Substitutions in a minibinder against DNA-binding protein HU

The target was DNA-binding protein HU from the Terrabacteria group.

Target sequence: MNKAEIITAIADELMLTKRSVEEIINLFCDTVIETLAKGEEVKLTGFGTFQTRERKERRGVSPQTGAEIVIPSGRTIVFKPSKLLKEKVQ

Starting binder sequence: SHKKLALLFKLMPAIHYKLQERLIREEFKEAGITDEALIQQVIQEEFEEHMREVASVAKAIRELARNQ

Predicted complex (target, then binder):
């Protein structure tokens, strides 16, 4: 099931337009990234926690030029499902 | 209730991809790197690593559920 099929299923279930569901998802994503950028976690009780881990600087090779370049340090998005969510899925 | 949670789970790969892409693009922009092919490669590598982690967890959950 791809993103579009999931959005359709949510829209049908909630009796909302697909556009409204997309806007809600986009706002959710914006809010999550803004919170993580501050160094804070996003904890959704009963569902899980969004957090970041450090991604260290490393060397890479440009696919286009073949030149060695430095891939900058950054952050990796990690989602940790809650115990409750794991129990509900079982 | 279970259907709603399953839909949210199925949406998580797309949400993760969007979040990770945004972070990577900002990090590369700050570093002054504009090589789009490299940016896409890094985005794809991070997404594939995430999907491997998710698949391992999902497999374990499915195996537990089969004994119901």

All structures and effects on binding described here came from computation, and none was measured.

Trial 1 made the substitution L11F in the binder's first helix, and predicted affinity was lower. Leu11 had rested against target Ile6 and Ile25. Phenylalanine kept both and reached Ile10, but binder Ala14 lost contact with target Lys3. The rigid ring may have fitted this aliphatic patch less well. The starting design remained the parent, the best design so far.

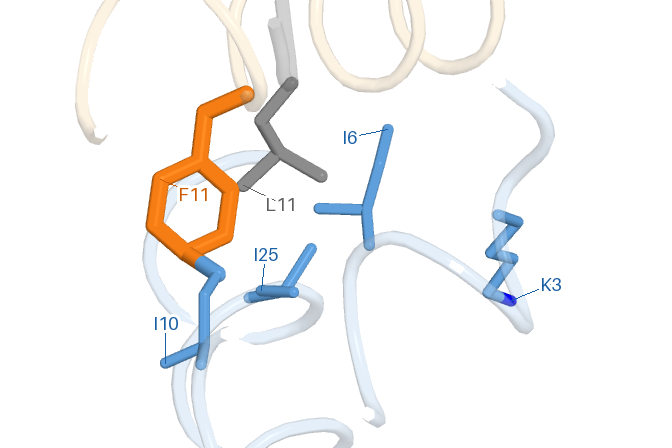
L11F near target Lys3, Ile6, Ile10 and Ile25, with the old side chain gray, the new one orange and target residues blue. Here and below, any dashes link polar atoms that lie close in one sampled model; the text follows the consensus of the predictions, so the two can differ.

Trial 2 tested E26R, which left predicted affinity about the same. Glu26, in the first helix, had no steady contact with the target, and arginine only grazed target Ile33 and Ala37. Charge probably mattered little at so peripheral a position. The parent was retained.

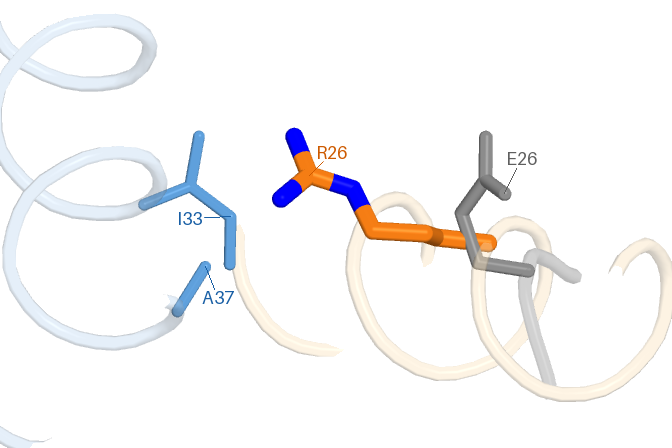
E26R beside target Ile33 and Ala37.

In trial 3, Q68E made the binder more likely to bind, by the model, and was carried forward. The terminal Gln68 had brushed target Gln90, whereas glutamate found no steady partner, so its own contacts did not explain the gain. Elsewhere, binder Phe9 gained contact with target Phe47, and binder Val54 and Val57 with target Pro81.

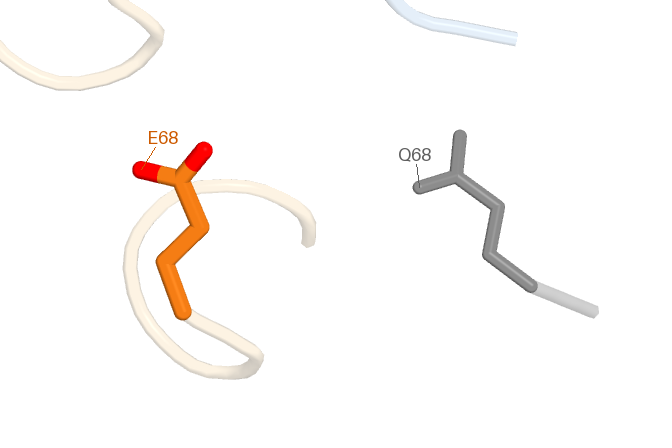
Q68E, with the old binder laid onto the new pose and no target residue close enough to draw.

Trial 4 introduced M12F, and the predicted effect was negative. Met12, in the first helix, lay against target Phe47, Phe50 and Phe79. Phenylalanine kept these and added Leu44, but binder Leu11, Ala14 and Ile15 each lost a contact. Flexible methionine probably conformed to the aromatic cluster with less disturbance to its neighbors. The substitution was dropped.

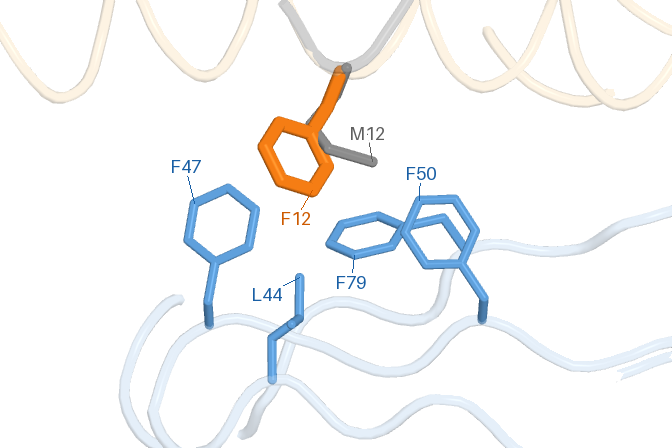
M12F among target Leu44, Phe47, Phe50 and Phe79.

Trial 5 tested E27Q, which was expected to hurt binding and was not kept. Glu27, late in the first helix, formed a salt bridge with target Arg55, touched Gly74 and hydrogen-bonded to the Arg75 backbone. Glutamine kept these partners but offered Arg55 only a neutral hydrogen bond. Binder Gln20 also lost its bond to the Arg75 backbone, so the cost could not be assigned to charge alone.

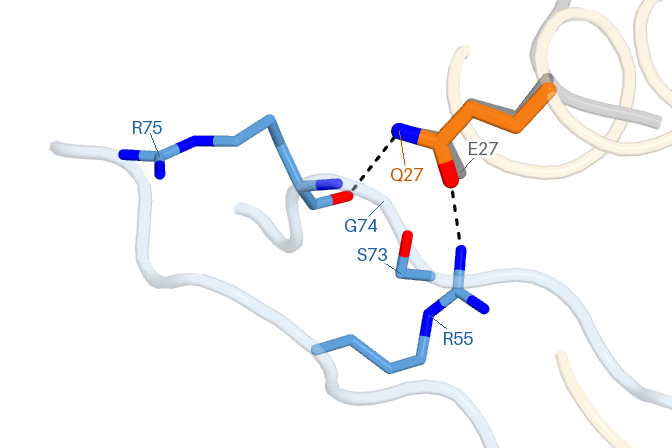
E27Q beside target Arg55, Ser73, Gly74 and Arg75.

With A14V in trial 6, predicted affinity was higher, and this design became the parent. Both alanine and valine touched target Lys3 from the first helix, but the larger valine may have covered more of the lysine's hydrocarbon stem. Salt bridges also appeared between binder Lys4 and target Glu13, and between binder Glu49 and target Arg53.

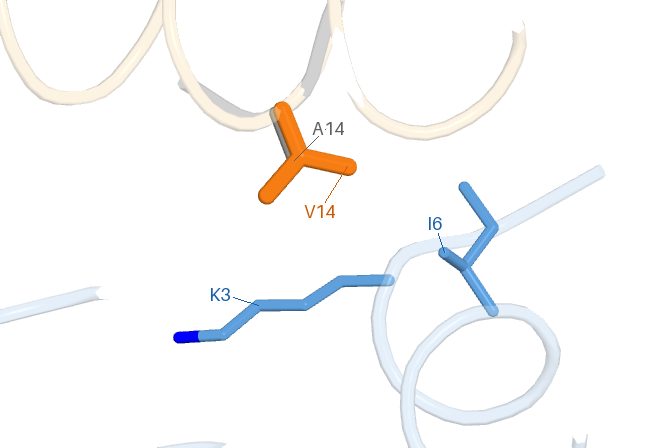
A14V near target Lys3 and Ile6.

Trial 7 made the substitution F9W, and the predicted effect was neutral. Tryptophan met the same target residues as Phe9 had, namely Phe47, Phe79 and Leu85. This hydrophobic site apparently had room for the larger ring without rewarding it. The parent was unchanged.

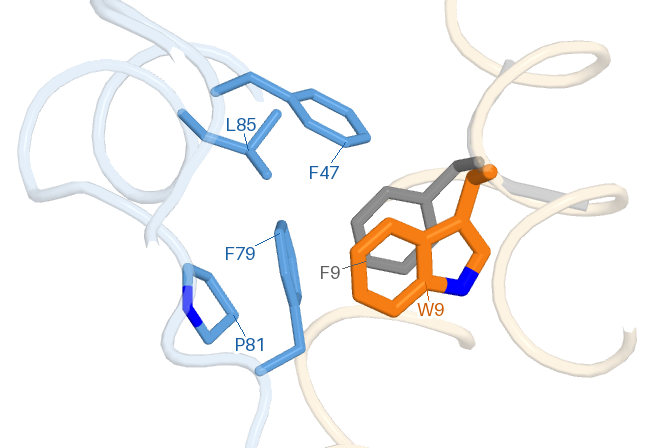
F9W against target Phe47, Phe79, Pro81 and Leu85.

Trial 8 combined L5M, Q20T, R22L and E27T, all in the first helix. Predicted affinity was far lower, and the set was discarded. Met5 lost leucine's contact with target Leu85. The short Thr20 lost glutamine's hydrogen bonds to the backbone of target Arg75 and Ile77. Leu22 still touched target Ile33 but gave up arginine's salt bridge to Asp30, and Thr27 met target Pro72 in place of Arg55, Gly74 and Arg75. The combined loss of polar contacts was a plausible cause, though no single substitution could be blamed.

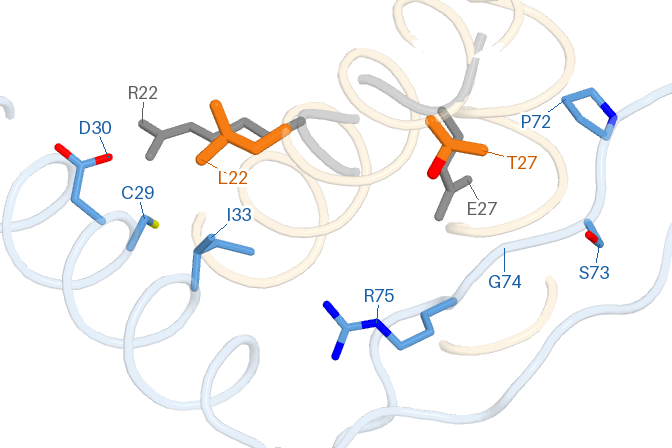
E27T and R22L near target Cys29, Asp30, Ile33 and the stretch from Pro72 to Arg75.

Trial 9 brought together K18Q, Q20E, E27Q and E46D, and the design was less likely to bind, by the model. Gln18 replaced an unfavorable approach to target Lys3 with a hydrogen bond. Glu20 bonded to target Thr76 and the Ile77 backbone, but no longer to the Arg75 backbone. Gln27 lost the salt bridge to target Arg55, while Asp46, in the second helix, formed one and gave up glutamate's bond to Thr76. E27Q had been unfavorable alone, but the other contributions could not be separated. None was kept.

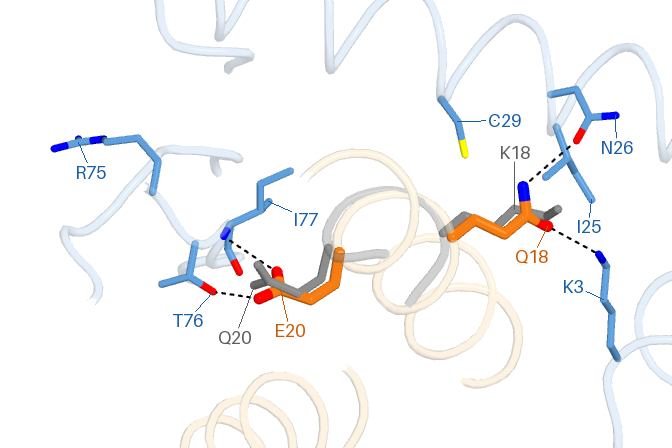
K18Q and Q20E near target Lys3, Asn26, Cys29, Arg75, Thr76 and Ile77.

For E46R in trial 10, the predicted effect was negative, and the parent stood. Glu46 had hydrogen-bonded to target Thr76. Arginine lost that bond and lay against target Arg55, where repulsion between the positive charges probably added to the cost.

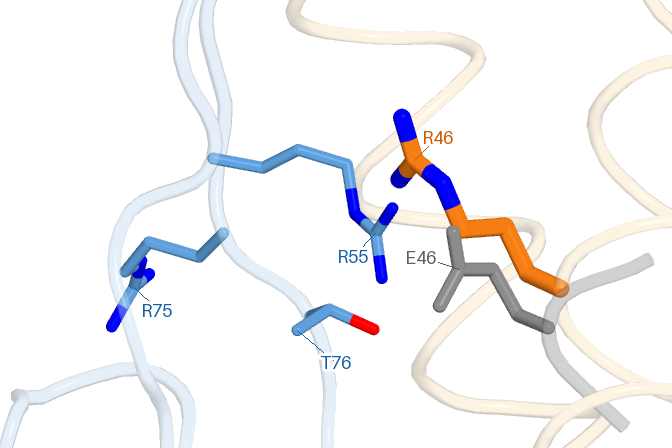
E46R beside target Arg55, Arg75 and Thr76.

Trial 11 combined K10H, I24M, E27D and E46Q, a set expected to hurt binding greatly. His10 kept lysine's contacts with target Met1 and Ile6, Met24 made fuller contact with target Arg55, and Gln46 preserved the bond to target Thr76. The shorter Asp27 retained the Arg55 salt bridge but lost Gly74 and the Arg75 backbone, and binder Gln20 lost that backbone too. A looser hold on this strand may have contributed, although no substitution was isolated. The set was dropped.

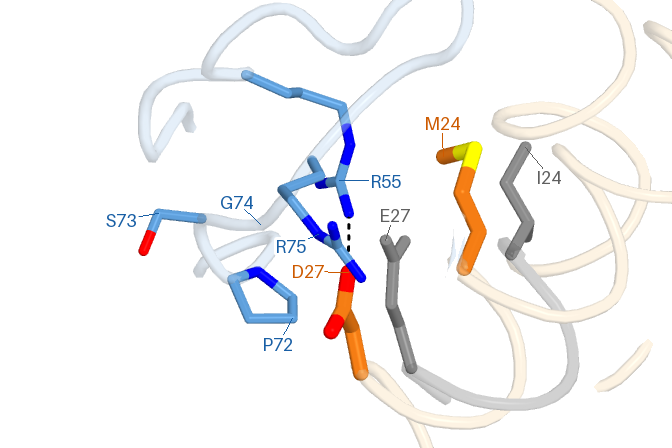
E27D and I24M near target Arg55 and the stretch from Pro72 to Arg75.

Trial 12 combined F9W, R22M, A37G and E49R. Predicted affinity was higher, and all four entered the parent. Trp9 stayed against target Phe47 and Phe79 but left Leu85. Met22 exchanged the salt bridge to target Asp30 for packing along Cys29, Asp30 and Ile33. In the second helix, Gly37 only skimmed target Pro63, where alanine had rested, and Arg49 lost the salt bridge to target Arg53. Binder Lys18 no longer crowded target Lys3. Packing by Met22 may have helped, but the gain belonged to the set, and F9W alone had been neutral.

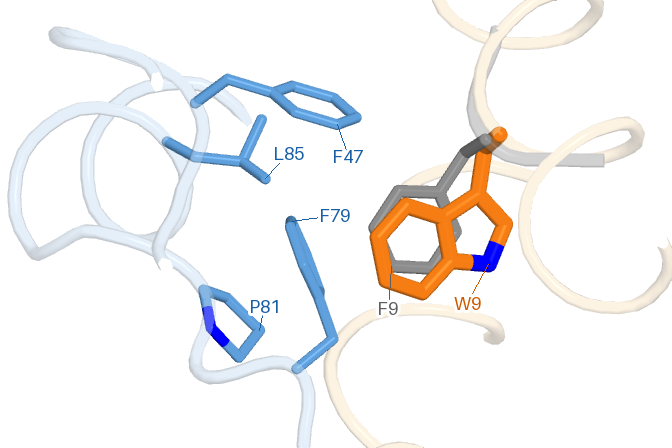
F9W near target Phe47, Phe79, Pro81 and Leu85.

In trial 13, H2F left the binder about as likely to bind, by the model, and was not adopted. His2, at the start of the first helix, had no steady partner. Phenylalanine only brushed target Lys88, probably burying too little surface to matter.

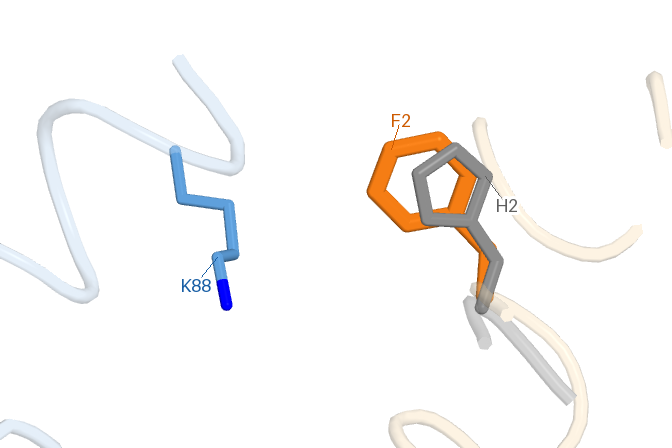
H2F near target Lys88.

Trial 14 tested E27N, with no appreciable change in predicted affinity, and the parent kept Glu27. Asparagine replaced the salt bridge to target Arg55 with a hydrogen bond, and bonded to the backbone of Ser73 instead of Arg75. Binder Phe28 and Ala31 gained contact with target Pro72. The charge was thus dispensable in this parent, perhaps because the new contacts compensated.

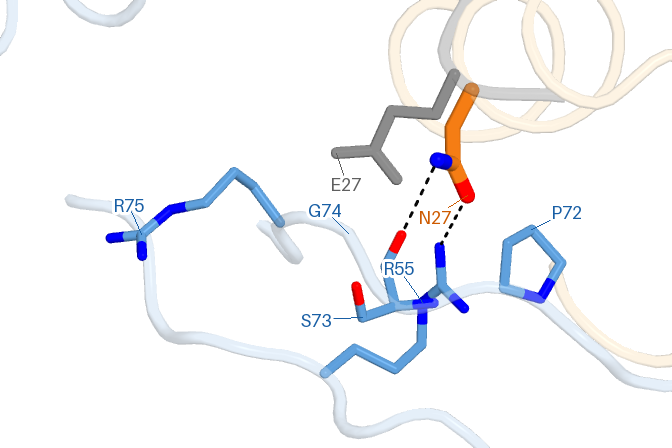
E27N beside target Arg55, Pro72, Ser73, Gly74 and Arg75.

Trial 15 introduced L19D. The design was far less likely to bind, by the model, and was discarded. Leu19, midway along the first helix, had nestled among target Cys29, Val32, Ile33, Phe50 and Ile77. With aspartate, the binder could not be placed reliably on the target. The likely reason was the cost of losing hydrophobic packing and burying a charge in a nonpolar pocket.

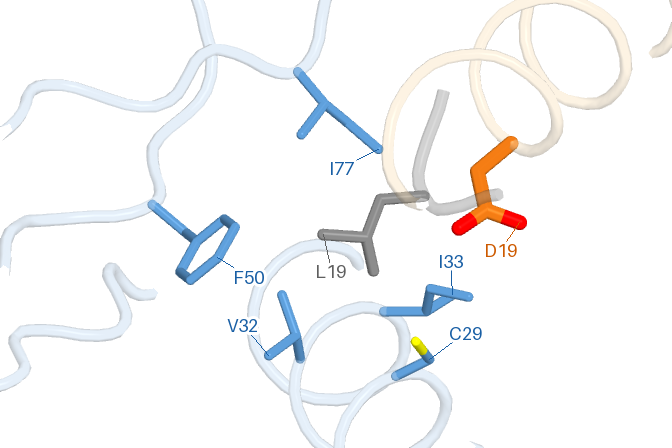
L19D at the site formed by target Cys29, Val32, Ile33, Phe50 and Ile77.

Trial 16 made the substitution L5M, which lowered predicted affinity and was not kept. Leu5 had contacted target Leu85, and methionine extended to Phe47 and Lys88 as well. However, binder Trp9 lost Phe47, and binder Leu7 lost target Ile10. Methionine may have gained its contacts at its neighbors' expense.

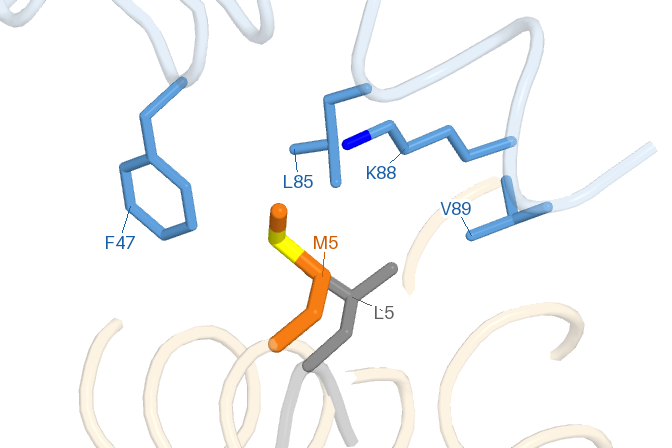
L5M near target Phe47, Leu85, Lys88 and Val89.

The best design overall came from trial 12 and carried F9W, A14V, R22M, A37G, E49R and Q68E. Its interface was modelled with confidence, and its predicted affinity was far higher than that of the starting design.

Final binder sequence: SHKKLALLWKLMPVIHYKLQEMLIREEFKEAGITDEGLIQQVIQEEFERHMREVASVAKAIRELARNE

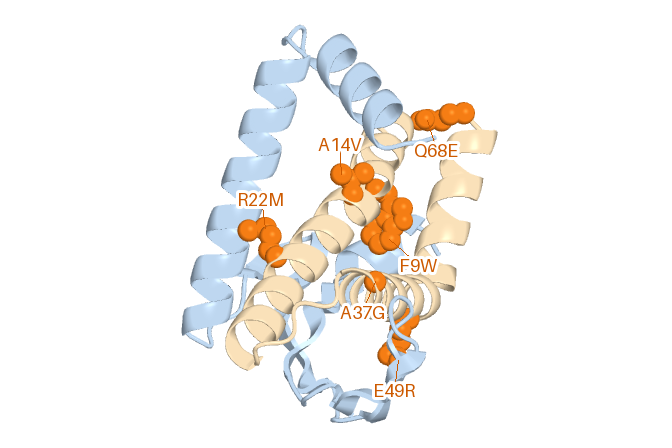
The whole final complex, with the target pale blue, the binder pale orange and side chains that differ from the start as orange spheres.

The predictions favored a binder whose first helix presented a closely fitted hydrophobic face. Leu19 filled the pocket around target Val32 and Phe50, while Met12 and either phenylalanine or tryptophan at position 9 met target Phe47 and Phe79. Leucine was preferred to methionine at position 5 and to phenylalanine at 11, and valine to alanine at 14. Methionine at 22 was favored only as part of a set.

Along the target strand from Gly74 to Ile77, the favored design made hydrogen bonds through binder His16, Gln20, Glu27 and Glu46. Position 27 accepted glutamate or asparagine, but glutamine fared worse. Positions 2 and 26 offered little, and the benefit of Glu68 remained unexplained. The predictions argued against a charge at position 19, a positive side chain at 46 beside target Arg55, and phenylalanine at 11 or 12, where extra contacts came with lower predicted affinity.